An aspartate in a helix of the target, a DUF4176 domain-containing protein from Bacillales, was met by both chains of the starting antibody Fv. Around it lay a patch of aromatic and aliphatic side chains bordered by charged loops. All structures described here were modeled, and the effects on binding were estimated from them without experimental testing.

Target sequence: MNDFNERLLPIGTVVKLKEVRKLVMIYGRFQKQASTGQTFDYVSVPYPEGNINEDYNLFFNRNMIESVQHVGMKSPEEEQMSQQVEQDIAQQKQATTQ

Starting design: VH: DVQLQESGPGLVKPSQSLSLTCSVTGYSGTGLVFWNWIRQFPGNKLEWMGYIHFAGNIHYNPSLKNRVSITRDTSKNQFFLKLNSVTAEDTARYYCTRDTIEEAYWGQGTLVTVSA VL: DIVMTQSQKFMSTSVGDRVSITCKASQNVRNIVAWYQQKPGQSPKLLIYSASNRFTGVPDRFTGSGSGTDFTLTINNMKSEDLADYFCQQYYSRTPTFGAGTKLELK

The predicted pose of the binder on its target:
């Protein structure tokens, strides 16, 4: 499904990732992984366990999504936050190419 | 079908380093997988020593932090344990494991004896 | 470290019995607990993950229960091939820890 590559998915979305058997739930977006210094579209927790500890957090970019199992709640507040996060991603791309 | 095999010297002298290799076959998949070293002492007590996980991050048991290192050679499907400054209390059967939340695969273990 | 306590080091039982092995965590670990079976001369094998979910191929007679600090592995209709050591493990913290084990013996 290529449509989920165009826009960030809402917090609470459950996805199946390529080459990962365990389902994960998106719990953060545009997050820097401290160990690598790299910023990712998403940070997730195992589904259905939720937060276990930080070593079970999986960081990934939208191209890793194989399918969406459940789309998280949408609201005017979620849409506003998603637009702001997409702007932050765009600004980071411009800053890193300068 | 994942299989793990430990290899290395079975006898190590005190104050030296213990080095073991885990060879993995049938490996597939890259996410939410942990590659662990776990040892079992005489008397059956199990102790997790550390892992290297799918993103390459490493975490050690704090009780072993200054003595243990874990490394990986992805080109050979191997990962390694080094334990420095060993004593007789490090005599144990050493296992390598591959786990996720829903699965765990263990090697057969290799006995390491620390003796003069 | 989170201490996992299995107060029963040995348990004697008979074929057909219902056996319950207990494990107590020193702090709340939610349901983030596994149970392992180890037969003589073999490596540990996963039985239960997340307190109550059977690993693939584990017979229905094995059930796990509990959350928080108190966990139980129950074997219904005990069979002779169930002679083994049983270990609980928490993986809630970044340093997983095991119980000392419970050895199951036939009378």
């Amino acid at each position: 499904m290529n449509d989920f590559n165009e826009r960030l998915l809402p917090i609470g979305t459950v996805v199946k990732l390529k080459e990962v058997r365990k389902l994960v739930m998106i719990y953060g977006r545009f997050q820097k992984q401290a160990s690598t210094g790299q910023t990712f579209d998403y940070v997730s927790v195992p589904y259905p366990e939720g937060n276990i500890n930080e070593d079970y957090n999986l960081f990934f970019n939208r191209n890793m999504i194989e399918s969406v199992q459940h789309v998280g709640m949408k609201s005017p507040e979620e849409e506003q936050m998603s637009q702001q996060v997409e702007q932050d991603i765009a600004q980071q791309k411009q800053a890193t190419t300068q | 079908d994942v299989q793990l095999q430990e290899s290395g010297p079975g006898l190590v002298k005190p104050s030296q380093s213990l080095s073991l290799t885990c060879s993995v076959t049938g490996y597939s998949g890259t996410g939410l997988v942990f590659w662990n070293w776990i040892r079992q002492f005489p008397g059956n007590k199990l102790e997790w020593m550390g892992y290297i996980h799918f993103a390459g991050n490493i975490h050690y048991n704090p009780s072993l932090k200054n003595r243990v290192s874990i490394t990986r050679d992805t080109s050979k499907n191997q990962f390694f344990l080094k334990l420095n400054s060993v004593t007789a209390e490090d005599t144990a059967r050493y296992y390598c494991t591959r786990d996720t939340i829903e699965e765990a695969y263990w090697g057969q273990g290799t006995l390491v004896t620390v003796s003069a | 470290d989170i201490v996992m306590t299995q107060s029963q080091k040995f348990m004697s039982t008979s074929v057909g019995d219902r056996v319950s092995i207990t494990c107590k965590a020193s702090q709340n670990v939610r349901n983030i607990v596994a149970w392992y079976q180890q037969k003589p001369g073999q490596s540990p094998k996963l039985l239960i993950y997340s307190a109550s979910n059977r690993f693939t191929g584990v017979p229905d007679r094995f059930t796990g229960s509990g959350s928080g600090t108190d966990f139980t592995l129950t074997i219904n209709n005990m069979k002779s091939e169930d002679l083994a050591d049983y270990f609980c493990q928490q993986y809630y913290s970044r340093t997983p820890t095991f119980g000392a084990g419970t050895k199951l013996e036939l009378k």

Numbering runs sequentially along each chain. That aspartate, target Asp55, touched heavy-chain Phe34 and Tyr51 and formed a salt bridge with light-chain Arg94. Heavy-chain Leu32, Phe54 and Ile101 together covered the nonpolar patch, which included target Pro46, Ile52, Tyr56 and Leu58. This design was the first lead.

## Trial 1: light-chain Y92F

Versus the current lead, the light-chain Y92F variant was predicted to be about as good a binder, and it was not kept. This CDR-L3 residue hydrogen-bonded to target Asn53 through its backbone, so the bond survived removal of the tyrosine hydroxyl. Light-chain Arg94 stopped packing against target Asp55, at no evident cost.

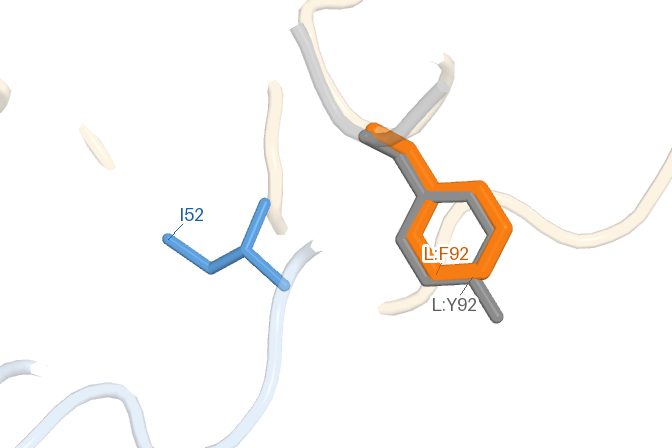
Light-chain Y92F is shown with the old side chain in gray, the new one in orange and target Ile52 in blue. The close-ups each come from a single predicted structure, whose polar contacts are dashed; the text counts only contacts that most of the models share.

## Trial 2: heavy-chain L32N

Heavy-chain L32N was modeled next, and it appeared to impair binding, so the lead stood. In CDR-H1, leucine had rested against target Lys22, Tyr56 and Leu58, whereas asparagine retained only Leu58. The side chains are similar in size, which suggests that a polar amide was a poor substitute for hydrocarbon on this surface.

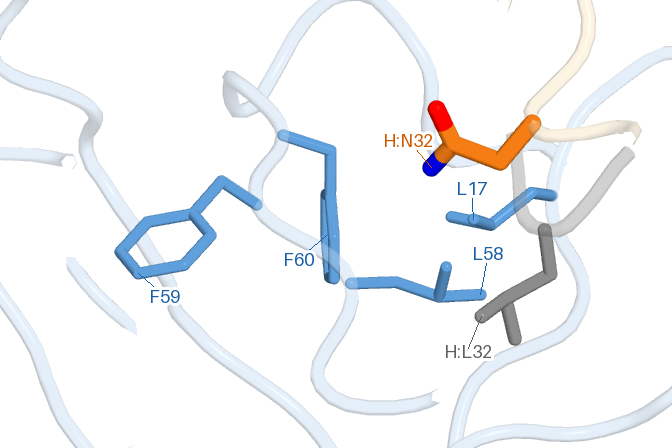
Heavy-chain L32N is shown near target Leu17, Leu58, Phe59 and Phe60, with the old binder laid onto the new pose.

## Trial 3: heavy-chain G31N

The heavy-chain G31N substitution reduced predicted affinity and was dropped. This CDR-H1 glycine had only grazed target Glu19, Val20 and Leu58. Asparagine reached target Met64, and heavy-chain Ile101 gained contact with target Lys22. These gains did not explain the result; the loop may have needed glycine's small size or backbone freedom.

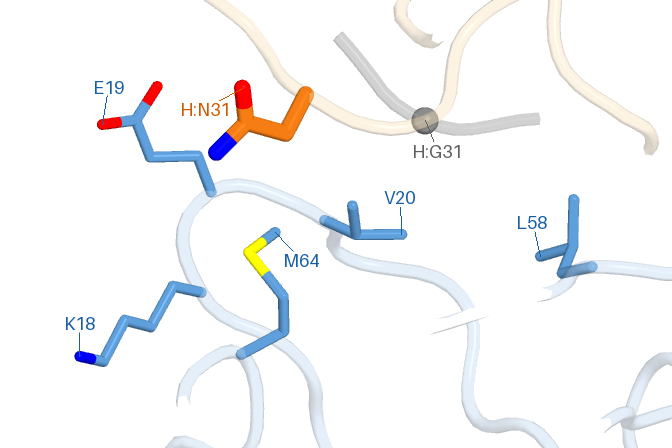
Heavy-chain G31N is shown with target Lys18, Glu19, Val20, Leu58 and Met64.

## Trial 4: heavy-chain F54Y

With heavy-chain F54Y, the antibody was expected to bind much as before, and the lead was unchanged. The CDR-H2 ring stayed against target Leu58, and tyrosine added hydrogen bonds to the backbone of target Asn57 and Phe59. Elsewhere, heavy-chain Ile101 met target Lys22, while light-chain Arg94 lost its packing with target Asp55. A hydroxyl must give up water to bond at an interface, which may explain why the new bonds brought no clear gain.

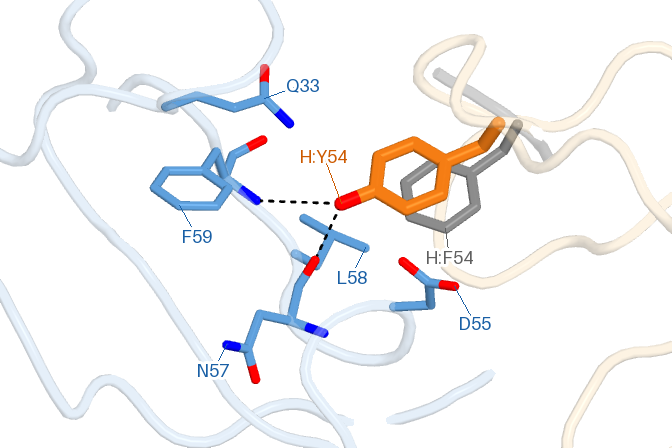
Heavy-chain F54Y is shown with target Gln33, Asp55, Asn57, Leu58 and Phe59.

## Trial 5: heavy-chain H53N

By the model's reckoning, the heavy-chain H53N variant was a stronger binder, and it became the current lead. Histidine in CDR-H2 had scarcely reached target Asp55, but asparagine hydrogen-bonded to that residue's backbone. Nearby, heavy-chain Asn57 traded a hydrogen bond to target Ser35 for packing against Asp55. The smaller amide plausibly let the loop fit more closely around the aspartate.

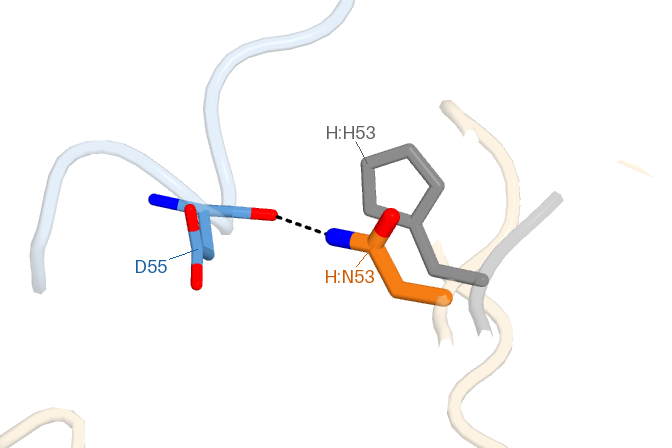
Heavy-chain H53N is shown with target Asp55.

## Trial 6: heavy-chain F54V

The binder was changed by heavy-chain F54V. What followed was a large predicted impairment, and the edit was discarded. In the current lead, phenylalanine lay across target Tyr56, Asn57 and Leu58; valine made no lasting contact, probably because it was too short. The backbone hydrogen bond between heavy-chain Thr30 and target Glu19 also disappeared. Restored links from heavy-chain Asn57 to target Ser35 and from light-chain Arg94 to target Asp55 did not compensate.

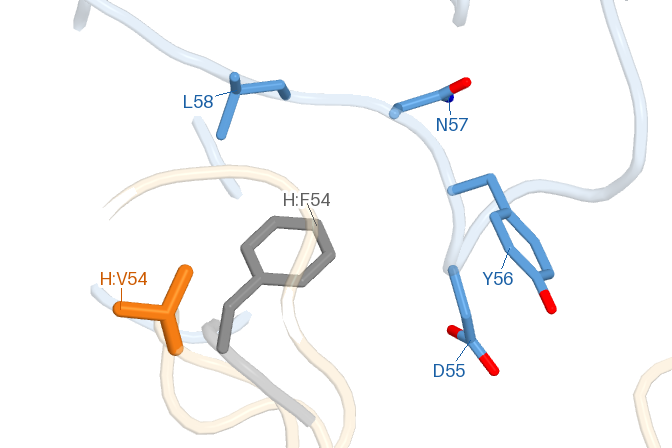
Heavy-chain F54V is shown with target Asp55, Tyr56, Asn57 and Leu58.

## Trial 7: heavy-chain L32K

Versus the current lead, the heavy-chain L32K variant was predicted to be a far weaker binder and was set aside. Leucine had packed against target Lys22 and Tyr56. The variant could not be placed reliably on the target, so its contacts were unknown. A positive charge beside Lys22, in largely nonpolar surroundings, was a plausible cause.

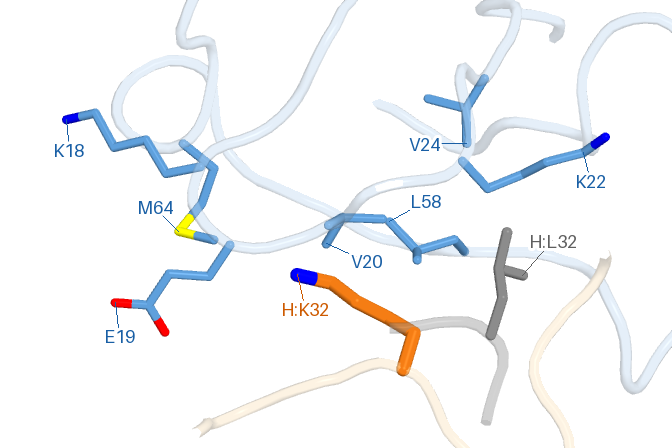
Heavy-chain L32K is laid onto the earlier design's pose, among target residues including Glu19, Val20, Lys22 and Leu58.

## Trial 8: heavy-chain L32G

When heavy-chain L32G was modeled, it appeared to impair binding severely, and leucine stayed. With no side chain, the position lost target Lys22 and Tyr56 and found no stable replacement. Heavy-chain Thr30 also lost its backbone bond to target Glu19, although light-chain Arg94 regained a salt bridge to target Asp55. Since glycine added no charge, the result suggested that leucine's bulk itself mattered.

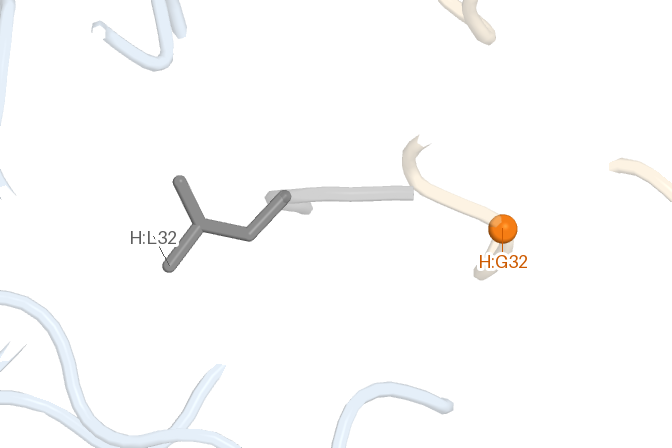
Heavy-chain L32G is shown with the old binder laid onto the new pose and no target residue close enough to draw.

## Trial 9: heavy-chain Y51R

The heavy-chain Y51R substitution lowered computed affinity and was not retained. This CDR-H2 tyrosine had both packed against and hydrogen-bonded to target Asp55. Arginine, despite its complementary charge, merely brushed Asp55 and its neighbor Tyr56. Other contacts shifted too: light-chain Arg94 gained a salt bridge to Asp55, while light-chain Ser50 lost its hydrogen bond to target Glu49. A well-placed ring and hydroxyl seemed more valuable here than an extra positive charge.

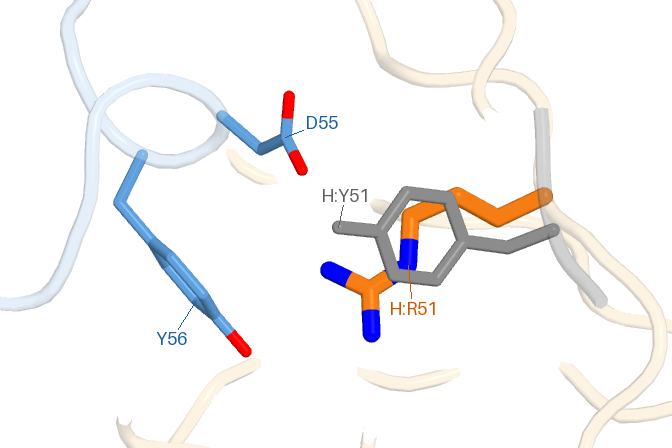
Heavy-chain Y51R is shown with target Asp55 and Tyr56.

## Trial 10: heavy-chain L32V

With heavy-chain L32V, the antibody was expected to bind less readily, so the lead held. Valine touched target Tyr56 and Leu58 but lacked leucine's contact with target Lys22. The penalty was milder than with glycine or lysine, consistent with a position that needed both nonpolar character and leucine's reach.

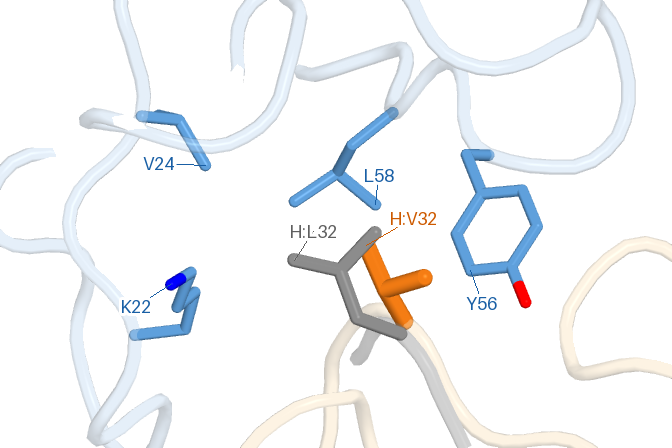
Heavy-chain L32V is shown with target Lys22, Val24, Tyr56 and Leu58.

## Trial 11: heavy-chain E103Q

By the model's reckoning, the heavy-chain E103Q variant bound about as well as the current lead, which remained in place. The CDR-H3 glutamate had formed a salt bridge with target Arg21, which neutral glutamine hardly touched. That bridge may have contributed little, as often happens when water competes for both charges.

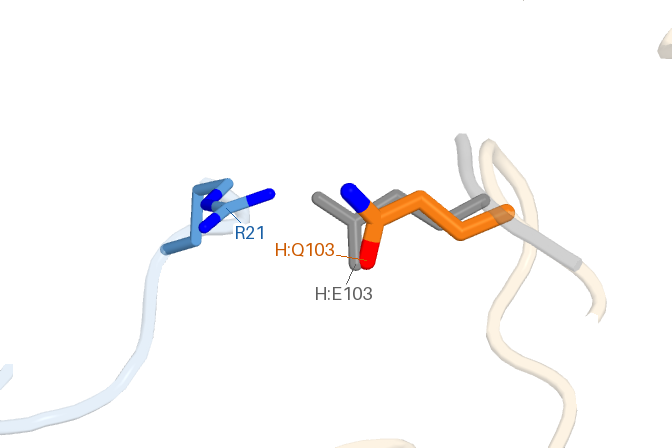
Heavy-chain E103Q is shown with target Arg21.

## Trial 12: heavy-chain D99T

The binder was changed by heavy-chain D99T. Predicted binding improved, and the edit joined H53N in the current lead. Neither residue at this CDR-H3 position made a persistent target contact. Elsewhere, heavy-chain Leu32 and Glu102 lost packing with target Tyr56 and Lys22, respectively, and light-chain Ser50 lost its hydrogen bond to target Glu49. The contacts therefore did not explain the gain. Removing a negative charge may have helped near an acidic surface or altered the loop's shape.

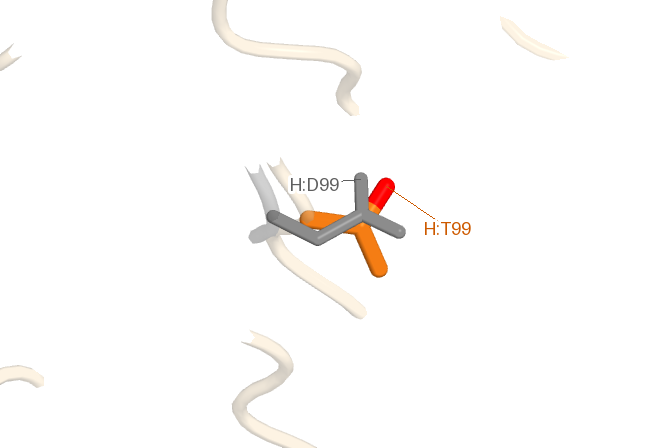
Heavy-chain D99T is shown with no target residue close enough to draw.

## Trial 13: heavy-chain F54H

Versus the current lead, the heavy-chain F54H variant was computed to be a roughly equal binder and was not adopted. Histidine exchanged packing against target Tyr56, Asn57 and Leu58 for a hydrogen bond to the Asn57 backbone. Target Tyr56 also gained packing from heavy-chain Leu32 and a hydrogen bond from the backbone of light-chain Tyr91. Taken with tyrosine and valine, this suggested that the position favored a flat ring but tolerated polarity.

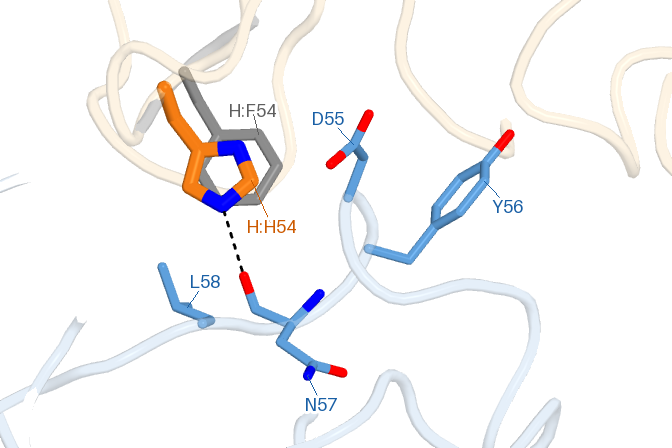
Heavy-chain F54H is shown with target Asp55, Tyr56, Asn57 and Leu58.

## Trial 14: heavy-chain A55S

As modeled, heavy-chain A55S appeared to leave binding essentially unaffected, and alanine stayed. This CDR-H2 residue had skimmed target Gln33 and Ser35, and serine made a hydrogen bond to Gln33. At target Asp55, heavy-chain Phe54 gained packing and heavy-chain Asn57 switched from packing to hydrogen bonding. The new bonds perhaps only replaced comparable ones with water.

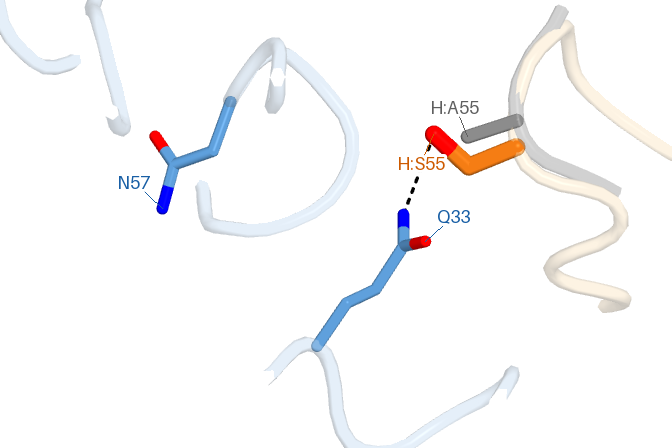
Heavy-chain A55S is shown with target Gln33 and Asn57.

## Trial 15: light-chain S50Y

The light-chain S50Y substitution sharply reduced predicted affinity and was rejected. In the current lead, this CDR-L2 serine had no consistent target contact. Tyrosine pressed against target Glu49, and light-chain Arg94 regained its salt bridge to target Asp55, but heavy-chain Phe54 lost its packing with target Tyr56. These changes did not readily explain so large a drop; the bulky ring may have crowded the interface.

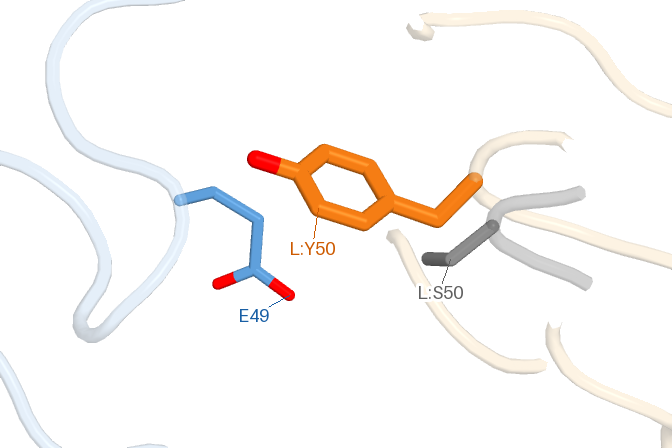
Light-chain S50Y is shown with target Glu49.

## The final design and the target's preferences

The best design carried heavy-chain H53N and D99T. It was predicted to bind far better than the starting antibody, with a confidently modeled interface.

Final design: VH: DVQLQESGPGLVKPSQSLSLTCSVTGYSGTGLVFWNWIRQFPGNKLEWMGYINFAGNIHYNPSLKNRVSITRDTSKNQFFLKLNSVTAEDTARYYCTRTTIEEAYWGQGTLVTVSA VL: DIVMTQSQKFMSTSVGDRVSITCKASQNVRNIVAWYQQKPGQSPKLLIYSASNRFTGVPDRFTGSGSGTDFTLTINNMKSEDLADYFCQQYYSRTPTFGAGTKLELK

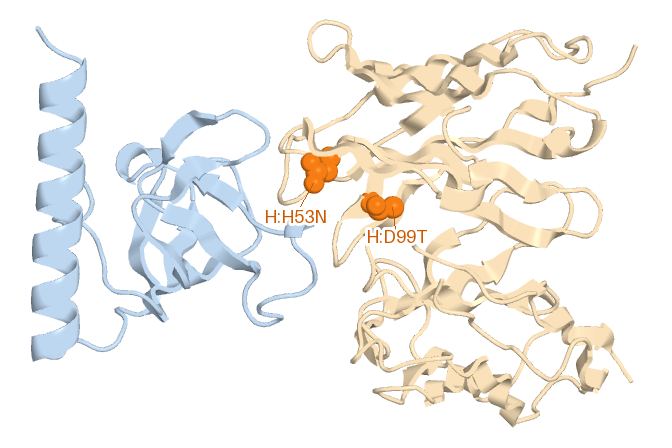
The final complex is shown with the target in pale blue, the binder in pale orange and heavy-chain H53N and D99T as orange spheres.

The predictions favored nonpolar cover over target Pro46, Ile52, Tyr56 and Leu58, with leucine at heavy-chain position 32 and an aromatic ring at 54. Around target Asp55, they favored neutral hydrogen-bonding partners, namely heavy-chain Tyr51 and Asn53. They also preferred glycine to asparagine at heavy-chain position 31, and threonine to aspartate at 99. Heavy-chain Phe34, Ile101 and Glu102 and light-chain Arg30, Ile32 and Arg94 supplied much of the remaining interface, but were never varied.

The changes to avoid, on these predictions, were shortening heavy-chain Leu32 or making it polar, removing the ring at heavy-chain position 54, replacing heavy-chain Tyr51 with arginine, and putting a bulky ring at light-chain position 50. An added hydrogen bond alone was no assurance of stronger predicted binding.